# Substitutions in a minibinder directed against a Bartonella phage integrase family protein

The target was a phage integrase family protein from an unclassified Bartonella, possibly a single domain of it.

Target sequence: MQPWLEEDIDKYYHKWHHGTHERIWIDVLLYTGLRRGDAVRIGWKDVTDNIIHLKTEKSQFKTDVFLPILPELAETLKIGPVGDETFICGKGRNKLVKESFGNLFREACNQAGIKKSAHGLRKLAATRAANAGATISQLKAIFGRTEDSMASLYTKTADKKHLAIEAIKKLQKSSG

Starting minibinder sequence: MSELKMTKKELIELLDRLHAQFFAEPSKKEDNGIPLSDEEIKLGRRIQKKFDKVYDAIEKLKD

Folding the sequences together gives this model.
């Protein structure tokens, strides 16, 4: 399974501009890091104070995840088209189940010349967060799990990095 | 000629369930990190085109 590269995002965006359903689909996946089964369920009904709150399907709806709506996602959602109930929708503004969305997203990728899966987007989202200096707590809040194979690699490195940063802060004299 | 006894909404809901059934196995493969073959992808594209035609026809029905 190949991870998405930034060039793949550019190719997808060249094919699927703002104002298309397909742009909503990728931006929800990319800027939330959610799996398909969770991404298809969220909408404005799940938002309080610009934070998406949901319980994940993979945890059998036991694990809470809190996701701030990033400016890039907010712009895409404002332009639309979003569904009557959920951000991700079909062309009739209807809610989609993950089985149907998975096929539709795969076809959107194929039309953009991309032979990669939604799983690779989750890895790209984690990579973007790590490159921006995300802490372990931030990664856990975004992904809601510690068992993702890609997150496992970054979590072990970020655990050491986070601990080192916290330890160094303890050595530094506060200026205020 | 018999008259269809289902509403447009009911027809769309039925078609949505059938669509999900056709793509359940590809969805399971994706959940387990198993890539689809080129043949499976081709089949999925052909099936989606037929669903699109039926959806379009349902949308043209009067309620």
């Amino acid at each position: 399974m190949q991870p998405w590269l930034e060039e793949d995002i550019d190719k997808y965006y060249h094919k699927w501009h703002h104002g298309t359903h397909e742009r909503i689909w990728i931006d929800v996946l990319l800027y939330t890091g959610l799996r398909r089964g969770d991404a298809v369920r969220i909408g404005w009904k799940d938002v309080t104070d610009n934070i998406i709150h949901l319980k994940t399907e993979k945890s059998q709806f036991k694990t809470d995840v809190f996701l701030p709506i990033l400016p890039e996602l907010a712009e895409t959602l404002k332009i639309g088209p979003v569904g009557d109930e959920t951000f991700i929708c079909g062309k009739g503004r209807n809610k989609l189940v993950k089985e149907s969305f998975g096929n539709l997203f795969r076809e959107a990728c194929n039309q953009a010349g991309i032979k990669k899966s939604a799983h690779g987007l989750r890895k790209l989202a984690a990579t973007r967060a790590a490159n921006a200096g995300a802490t372990i707590s931030q990664l856990k809040a975004i992904f809601g799990r510690t068992e993702d194979s890609m997150a496992s690699l970054y979590t072990k490195t970020a655990d050491k990095k986070h601990l080192a940063i916290e330890a160094i802060k303890k050595l530094q004299k506060s200026s205020g | 000629m018999s008259e269809l006894k289902m509403t447009k909404k009911e027809l769309i809901e039925l078609l949505d369930r059938l669509h999900a059934q056709f793509f359940a196995e590809p969805s399971k493969k994706e959940d387990n990190g198993i890539p689809l073959s080129d043949e499976e992808i081709k089949l999925g594209r052909r099936i989606q085109k037929k669903f699109d035609k039926v959806y379009d026809a349902i949308e043209k029905l009067k309620d």

All structures and binding effects described here were predicted by computation, and none was measured.

## G44Y/Q48Y

The first variant placed two tyrosines in binder helix 2, where G44 had grazed target N103, and Q48 had hydrogen-bonded to N103 and rested against L104. It was predicted to underperform the reference, meaning the best design so far, here the starting sequence. No reliable bound structure emerged. The rings may have crowded the surface around N103, although neither could be blamed individually.

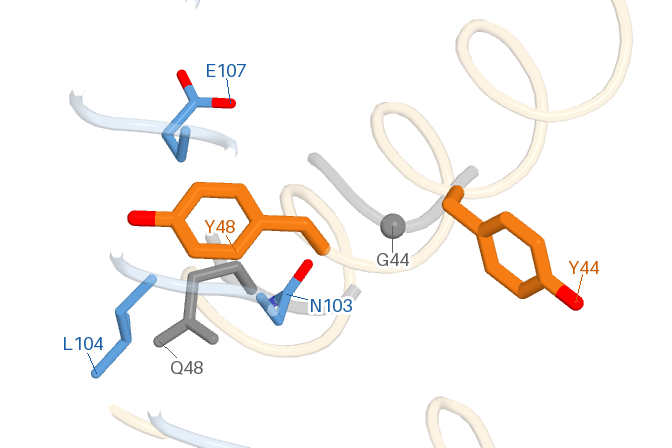
G44Y/Q48Y near target N103, L104 and E107, with old side chains in gray, new ones in orange and target residues in blue. These views use one predicted model apiece and draw its polar contacts as dashes; a bond that most other predictions lack is treated as absent in the text.

## S27V

In binder helix 1, S27 hydrogen-bonded to target R36 through both side chain and backbone, and lay against E99. With valine there, the predicted hold on the target was far looser. The complex could not be modelled with confidence, but valine lacks the hydroxyl that had engaged R36, which may have contributed.

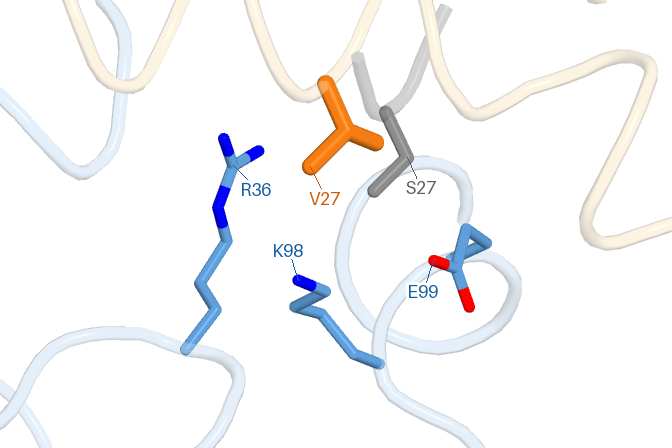
S27V with target R36, K98 and E99.

## G44S

Serine replaced the helix 2 glycine that lightly touched target N103. Predicted binding went up, and the variant became the reference. S44 itself still only grazed N103, while the backbone of binder A20 gained a hydrogen bond to target S100. The benefit was probably indirect, since serine is less flexible than glycine and could steady the helix while adding little bulk.

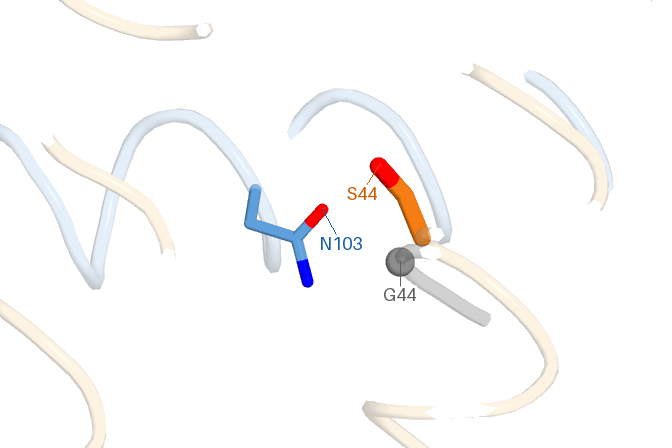
G44S beside target N103.

## S27V revisited

Binder S27, still bonded to target R36 and in contact with E99, was changed to valine in the new reference. This variant was computed to underperform by a wide margin. V27 lay against target E99 and G102 without bonding to R36. Binder E30 also lost its packing on R36 and its bond to the H119 backbone, and binder D31 its salt bridge with K98, suggesting that the disturbance had spread to neighbouring polar contacts.

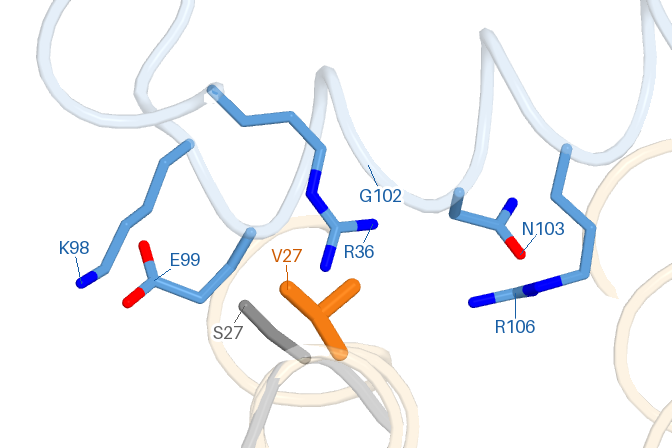
S27V amid target R36, K98, E99, G102, N103 and R106.

## A20G/I41Y

Binder A20, in helix 1, bonded through its backbone to target S100, while I41, in helix 2, only brushed N110. With glycine and tyrosine in their places, the modelled hold was tighter, and both were carried forward.

G20 retained the backbone bond. Y41 packed against target R106, N110 and K115 and hydrogen-bonded to N110, and binder D38 gained a salt bridge with K115. Tyrosine suits such a surface because its ring can lie along long basic side chains while its hydroxyl remains free to bond. It was the more evident source of the gain, but neither substitution was tested alone.

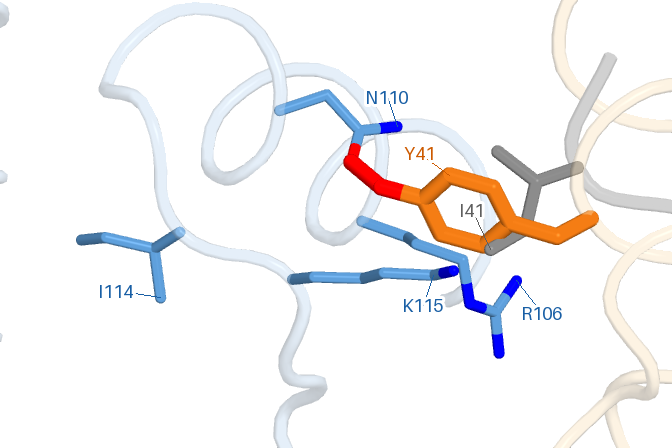
I41Y with target R106, N110, I114 and K115.

## D31W/Y41F

Binder D31, in helix 1, formed salt bridges with target R36 and K98, and Y41 contacted R106, N110 and K115. When they became tryptophan and phenylalanine, predicted binding fell sharply, and no dependable pose was found. The pair removed both a charge complementary to the basic patch and the hydroxyl available to N110, and it added considerable bulk at position 31. Any of these could have mattered.

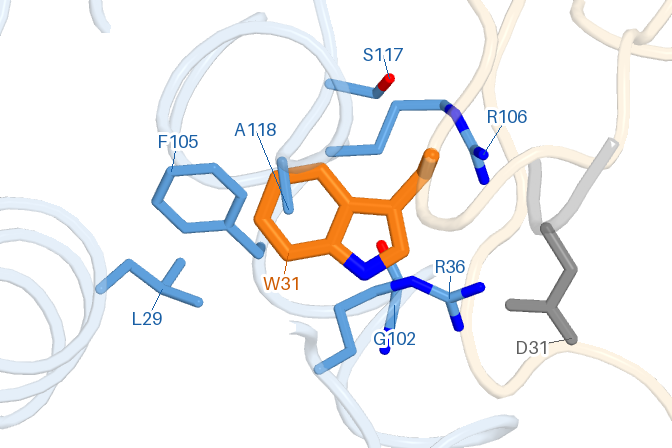
D31W laid onto the earlier design's pose, with target L29, R36, G102, F105, R106, S117 and A118.

## G20M/A24K

Two small residues of binder helix 1 were enlarged: G20, whose backbone bonded to target S100, and A24, which skimmed E99. The variant was predicted to fall far short of the reference, and its placement on the target was uncertain. A long side chain might not fit where the helix approached S100 so closely, though this variant alone could not separate the two substitutions.

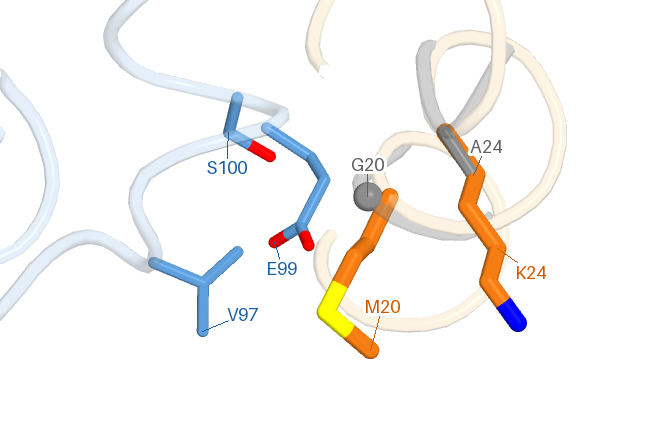
G20M/A24K superposed on the earlier design's pose, near target V97, E99 and S100.

## I58V/E59M

Neither I58 nor E59, near the end of binder helix 2, had a persistent target contact. With valine and methionine there, the predicted hold was tighter, and this variant became the reference.

V58 stayed out of contact, but M59 settled against target K91 and G92. Binder D56 gained a salt bridge with K91, and Q48 now packed against target E107. Methionine's flexible, nonpolar chain plausibly suited the lysine stem and exposed glycine, extending the interface onto this loop, although a contribution from I58V could not be excluded.

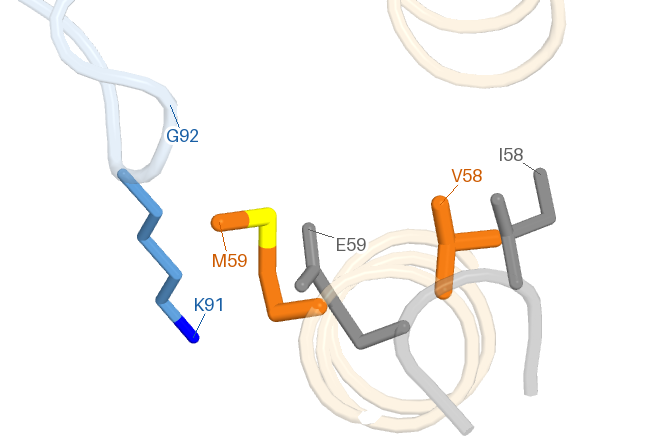
I58V/E59M with target K91 and G92.

## P35D

P35, in the loop between the binder's helices, rested against target M1. On its replacement by aspartate, predicted binding stayed about level, and the reference was kept. D35 scarcely reached M1, which suggested that this contact at the target's terminus contributed little.

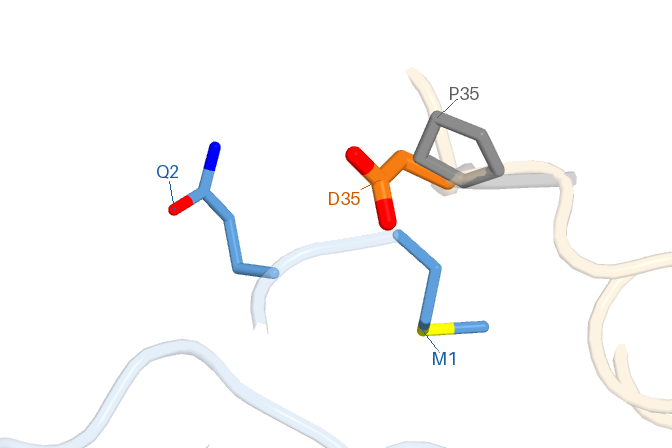
P35D beside target M1 and Q2.

## F23D/E30Y

In binder helix 1, F23 packed against target N103. E30 formed salt bridges with R36 and R106, packed against R36 and H119, and hydrogen-bonded to S117 and the backbone of A118 and H119. The F23D/E30Y variant was predicted to underperform the reference severely.

D23 hydrogen-bonded to target N103, while Y30 lay against R106, K116 and S117 and bonded to the K116 backbone. Binder I12 gained contact with target N94, and D16 with L96 and the V97 backbone. However, binder H19 and G20 lost their bonds to S100, and D31 its bridge to K98. The new contacts apparently could not make up for a lost carboxylate between two arginines, though F23D may have shared the cost.

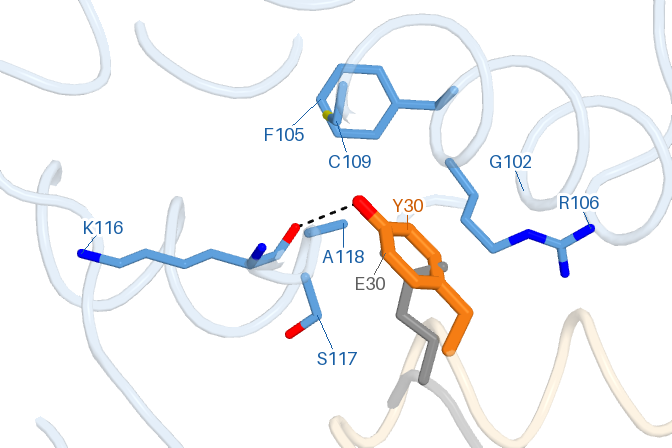
E30Y with the old binder laid onto the new pose, showing target G102, F105, R106, C109, K116, S117 and A118.

## S27V/A57E

Valine again replaced binder S27, the partner of target R36 and E99, now with glutamate at A57, a helix 2 position lacking stable target contact. The modelled hold was looser. V27 kept the backbone bond to R36 and touched E99, G102 and N103, binder H19 gained contact with L104, and E57 made none. Binder E30 lost its packing on R36 and its bonds to S117 and A118, again suggesting that valine could unsettle this neighbour.

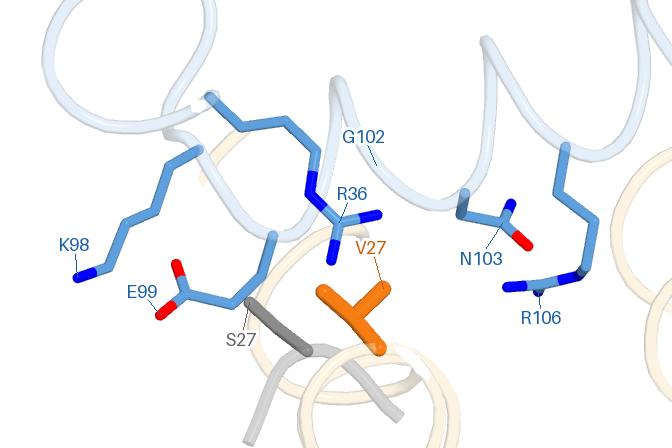
S27V with target R36, K98, E99, G102, N103 and R106.

## L18I/Q48D

Binder L18, in helix 1, had no lasting target contact, whereas Q48 bonded to target N103 and lay against E107. With isoleucine and aspartate substituted, predicted binding was essentially unchanged, and neither was retained.

I18 remained out of contact, and the shorter D48 preserved the N103 bond without reaching E107. Binder I12 and D16 picked up target N94, L96 and V97, while binder G20 lost its bond to S100 and R45 its packing on N110. These gains and losses may have balanced.

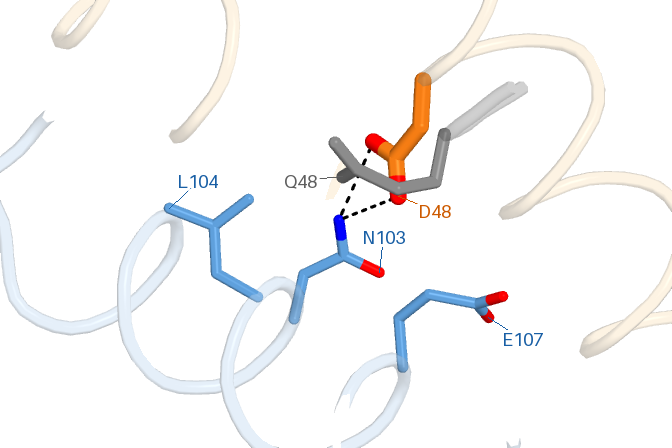
Q48D with target N103, L104 and E107.

## P26L/S27V

This variant combined leucine at binder P26, which grazed target R106 from helix 1, with valine at S27, which engaged R36 and E99. It was predicted to roughly match the reference, which remained in place.

L26 only grazed R106, and V27 kept the backbone bond to R36 while touching E99 and G102. Binder E30 lost its R36 packing and S117 bond, and G20 its S100 bond, but I12 and D16 reached target N94, L96 and V97. Those additions may have compensated. The serine hydroxyl was evidently dispensable in this context, although the contacts did not establish why.

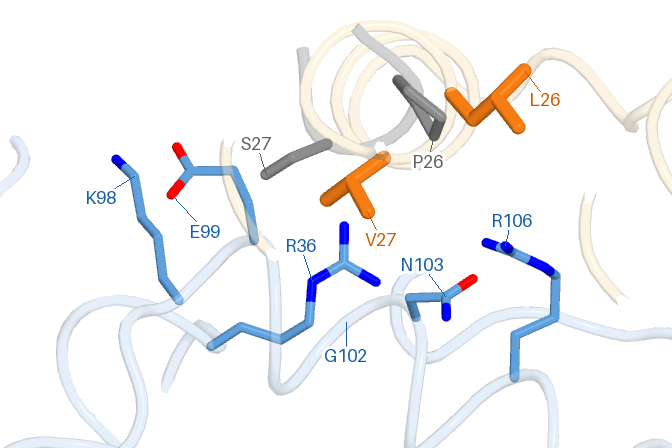
P26L/S27V among target R36, K98, E99, G102, N103 and R106.

## A24K

Binder A24, in marginal contact with target E99, was changed to lysine on its own. The predicted hold was neither appreciably tighter nor looser, and the substitution was not kept. Despite its complementary charge, K24 only skimmed E99. This tolerance pointed to G20M as the likelier cause of the predicted loss with G20M/A24K.

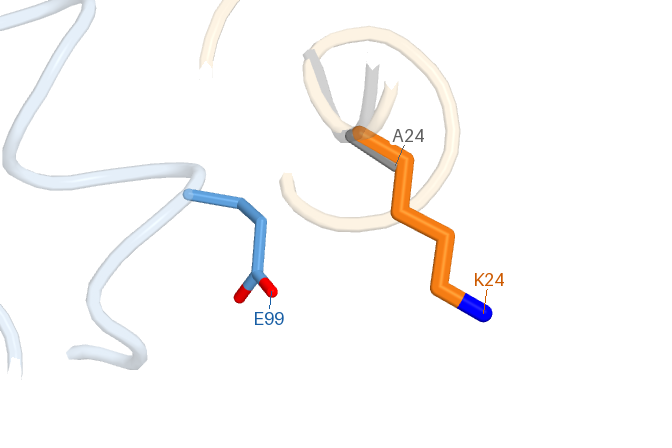
A24K beside target E99.

## S27Q

Glutamine, a longer polar residue, replaced binder S27 at its contact with target R36 and E99. Computed binding stayed about the same, leaving the reference unchanged. Q27 hydrogen-bonded to R36 and the G102 backbone and packed against E99 and G102. Binder I12 and D16 again reached the target segment from N94 to V97, but G20 lost its S100 bond and E30 its packing and salt bridge with R36. Glutamine appeared to trade one set of contacts for another.

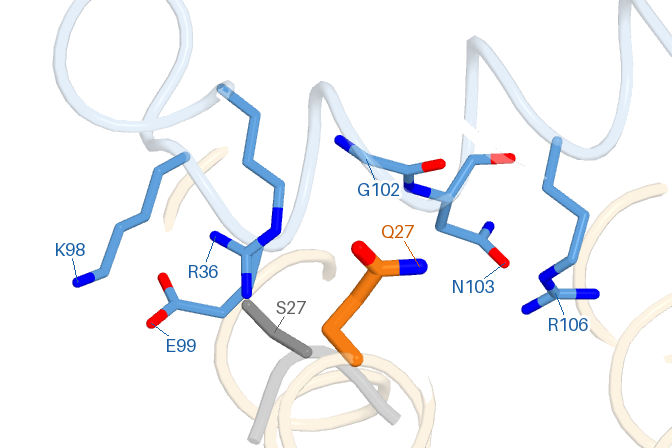
S27Q with target R36, K98, E99, G102, N103 and R106.

## P26L/V54I

Binder P26 lightly touched target R106, and V54, in helix 2, had no consistent target contact. The variant with leucine and isoleucine at these positions was predicted to underperform the reference. Neither new residue added a contact, yet binder E30 lost its hydrogen bonds to target S117, A118 and H119. A shift in the binder's own packing was possible, but could not be assigned to either substitution.

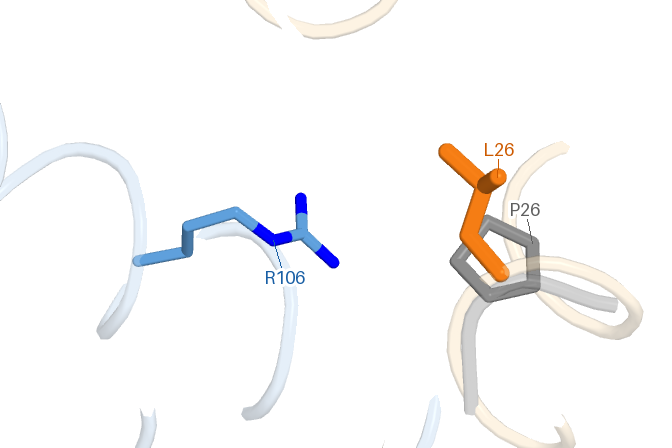
P26L beside target R106.

## E30T/D38T

Threonine replaced two acidic binder residues: E30, which bridged target R36 and R106 and bonded to S117 through H119, and D38, which paired with K115. The predicted hold was much looser, with no credible bound arrangement. Short, neutral threonine cannot form these salt bridges, so lost charge complementarity was a likely cause, though the share of each position was unresolved.

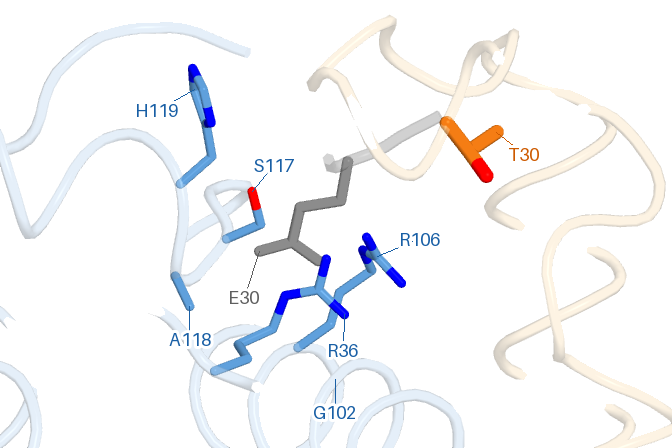
E30T laid onto the earlier design's pose, with target R36, G102, R106, S117, A118 and H119.

## G20R

Arginine alone was introduced at binder G20, whose backbone bonded to target S100. Predicted binding dropped steeply, and the binder could not be placed reliably. Since alanine and glycine had both been accommodated, whereas the methionine and arginine variants fared poorly, the simplest inference was a lack of room for a long side chain.

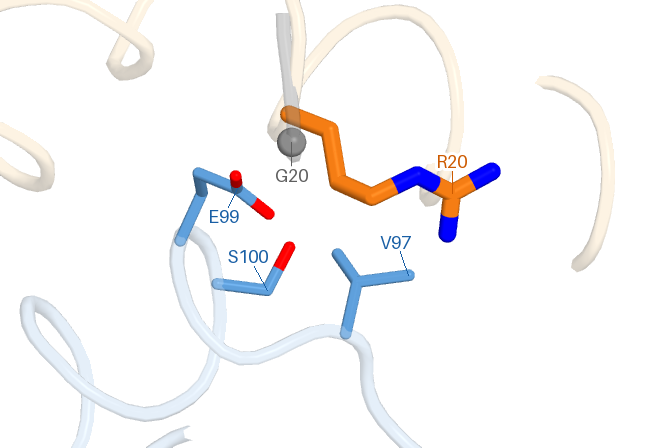
G20R superposed on the earlier design's pose, near target V97, E99 and S100.

## E30R/R45G

This variant reversed the charge of binder E30, which sat between target R36 and R106, and removed the side chain of binder R45, which paired with E107 and lay against N110. It was computed to underperform the reference greatly and yielded no trustworthy pose. R30 would be expected to repel the target arginines, while G45 would forfeit a salt bridge and might weaken helix 2. Their effects were not separated.

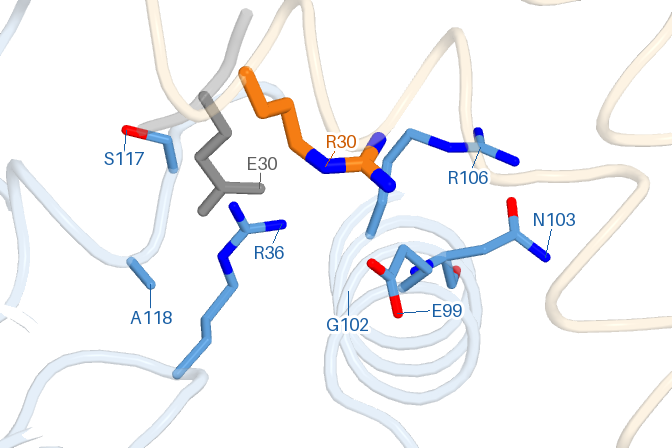
E30R with target R36, E99, G102, N103, R106, S117 and A118.

## The final design and what the predictions favor

The best design carried A20G/I41Y/G44S/I58V/E59M. Its interface was modelled with confidence, and it was predicted to bind far better than the starting design.

Final sequence: MSELKMTKKELIELLDRLHGQFFAEPSKKEDNGIPLSDEEYKLSRRIQKKFDKVYDAVMKLKD

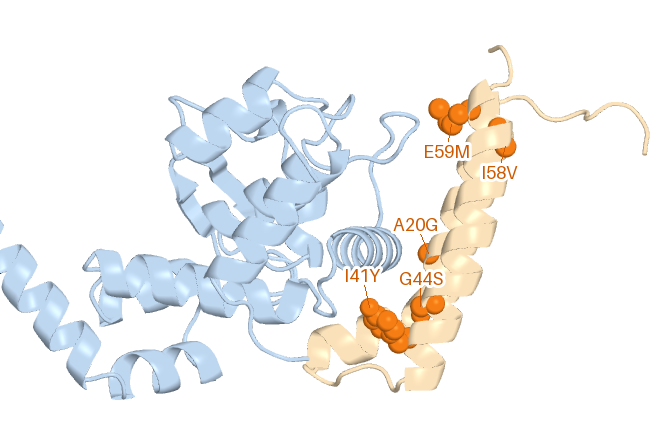
The final complex, with the target in pale blue, the binder in pale orange and side chains that differ from the start as orange spheres.

The predictions favored acidic residues facing the target's basic surface: binder E30 against R36, R106 and the segment from S117 to H119, and D31 against R36 and K98. Every variant replacing either fared far worse, although each carried a second substitution. Serine was a dependable choice at binder position 27, glutamine was comparable, and valine was usually costly. Position 20 called for glycine or alanine, near the contacts of binder H19 with target S100 and F23 with N103.

Along binder helix 2, the favored design offered tyrosine at 41 to target R106, N110 and K115, a small serine at 44 and a hydrogen-bonding residue at 48 to N103, and methionine at 59 to K91 and G92. Binder D38, R45 and D56 supplied opposite charges to target K115, E107 and K91, respectively. Binder positions 24 and 35 tolerated the substitutions tried. The changes to avoid, on these predictions, were long side chains at 20, paired aromatic rings at 44 and 48, and removal or reversal of the negative charges facing target R36.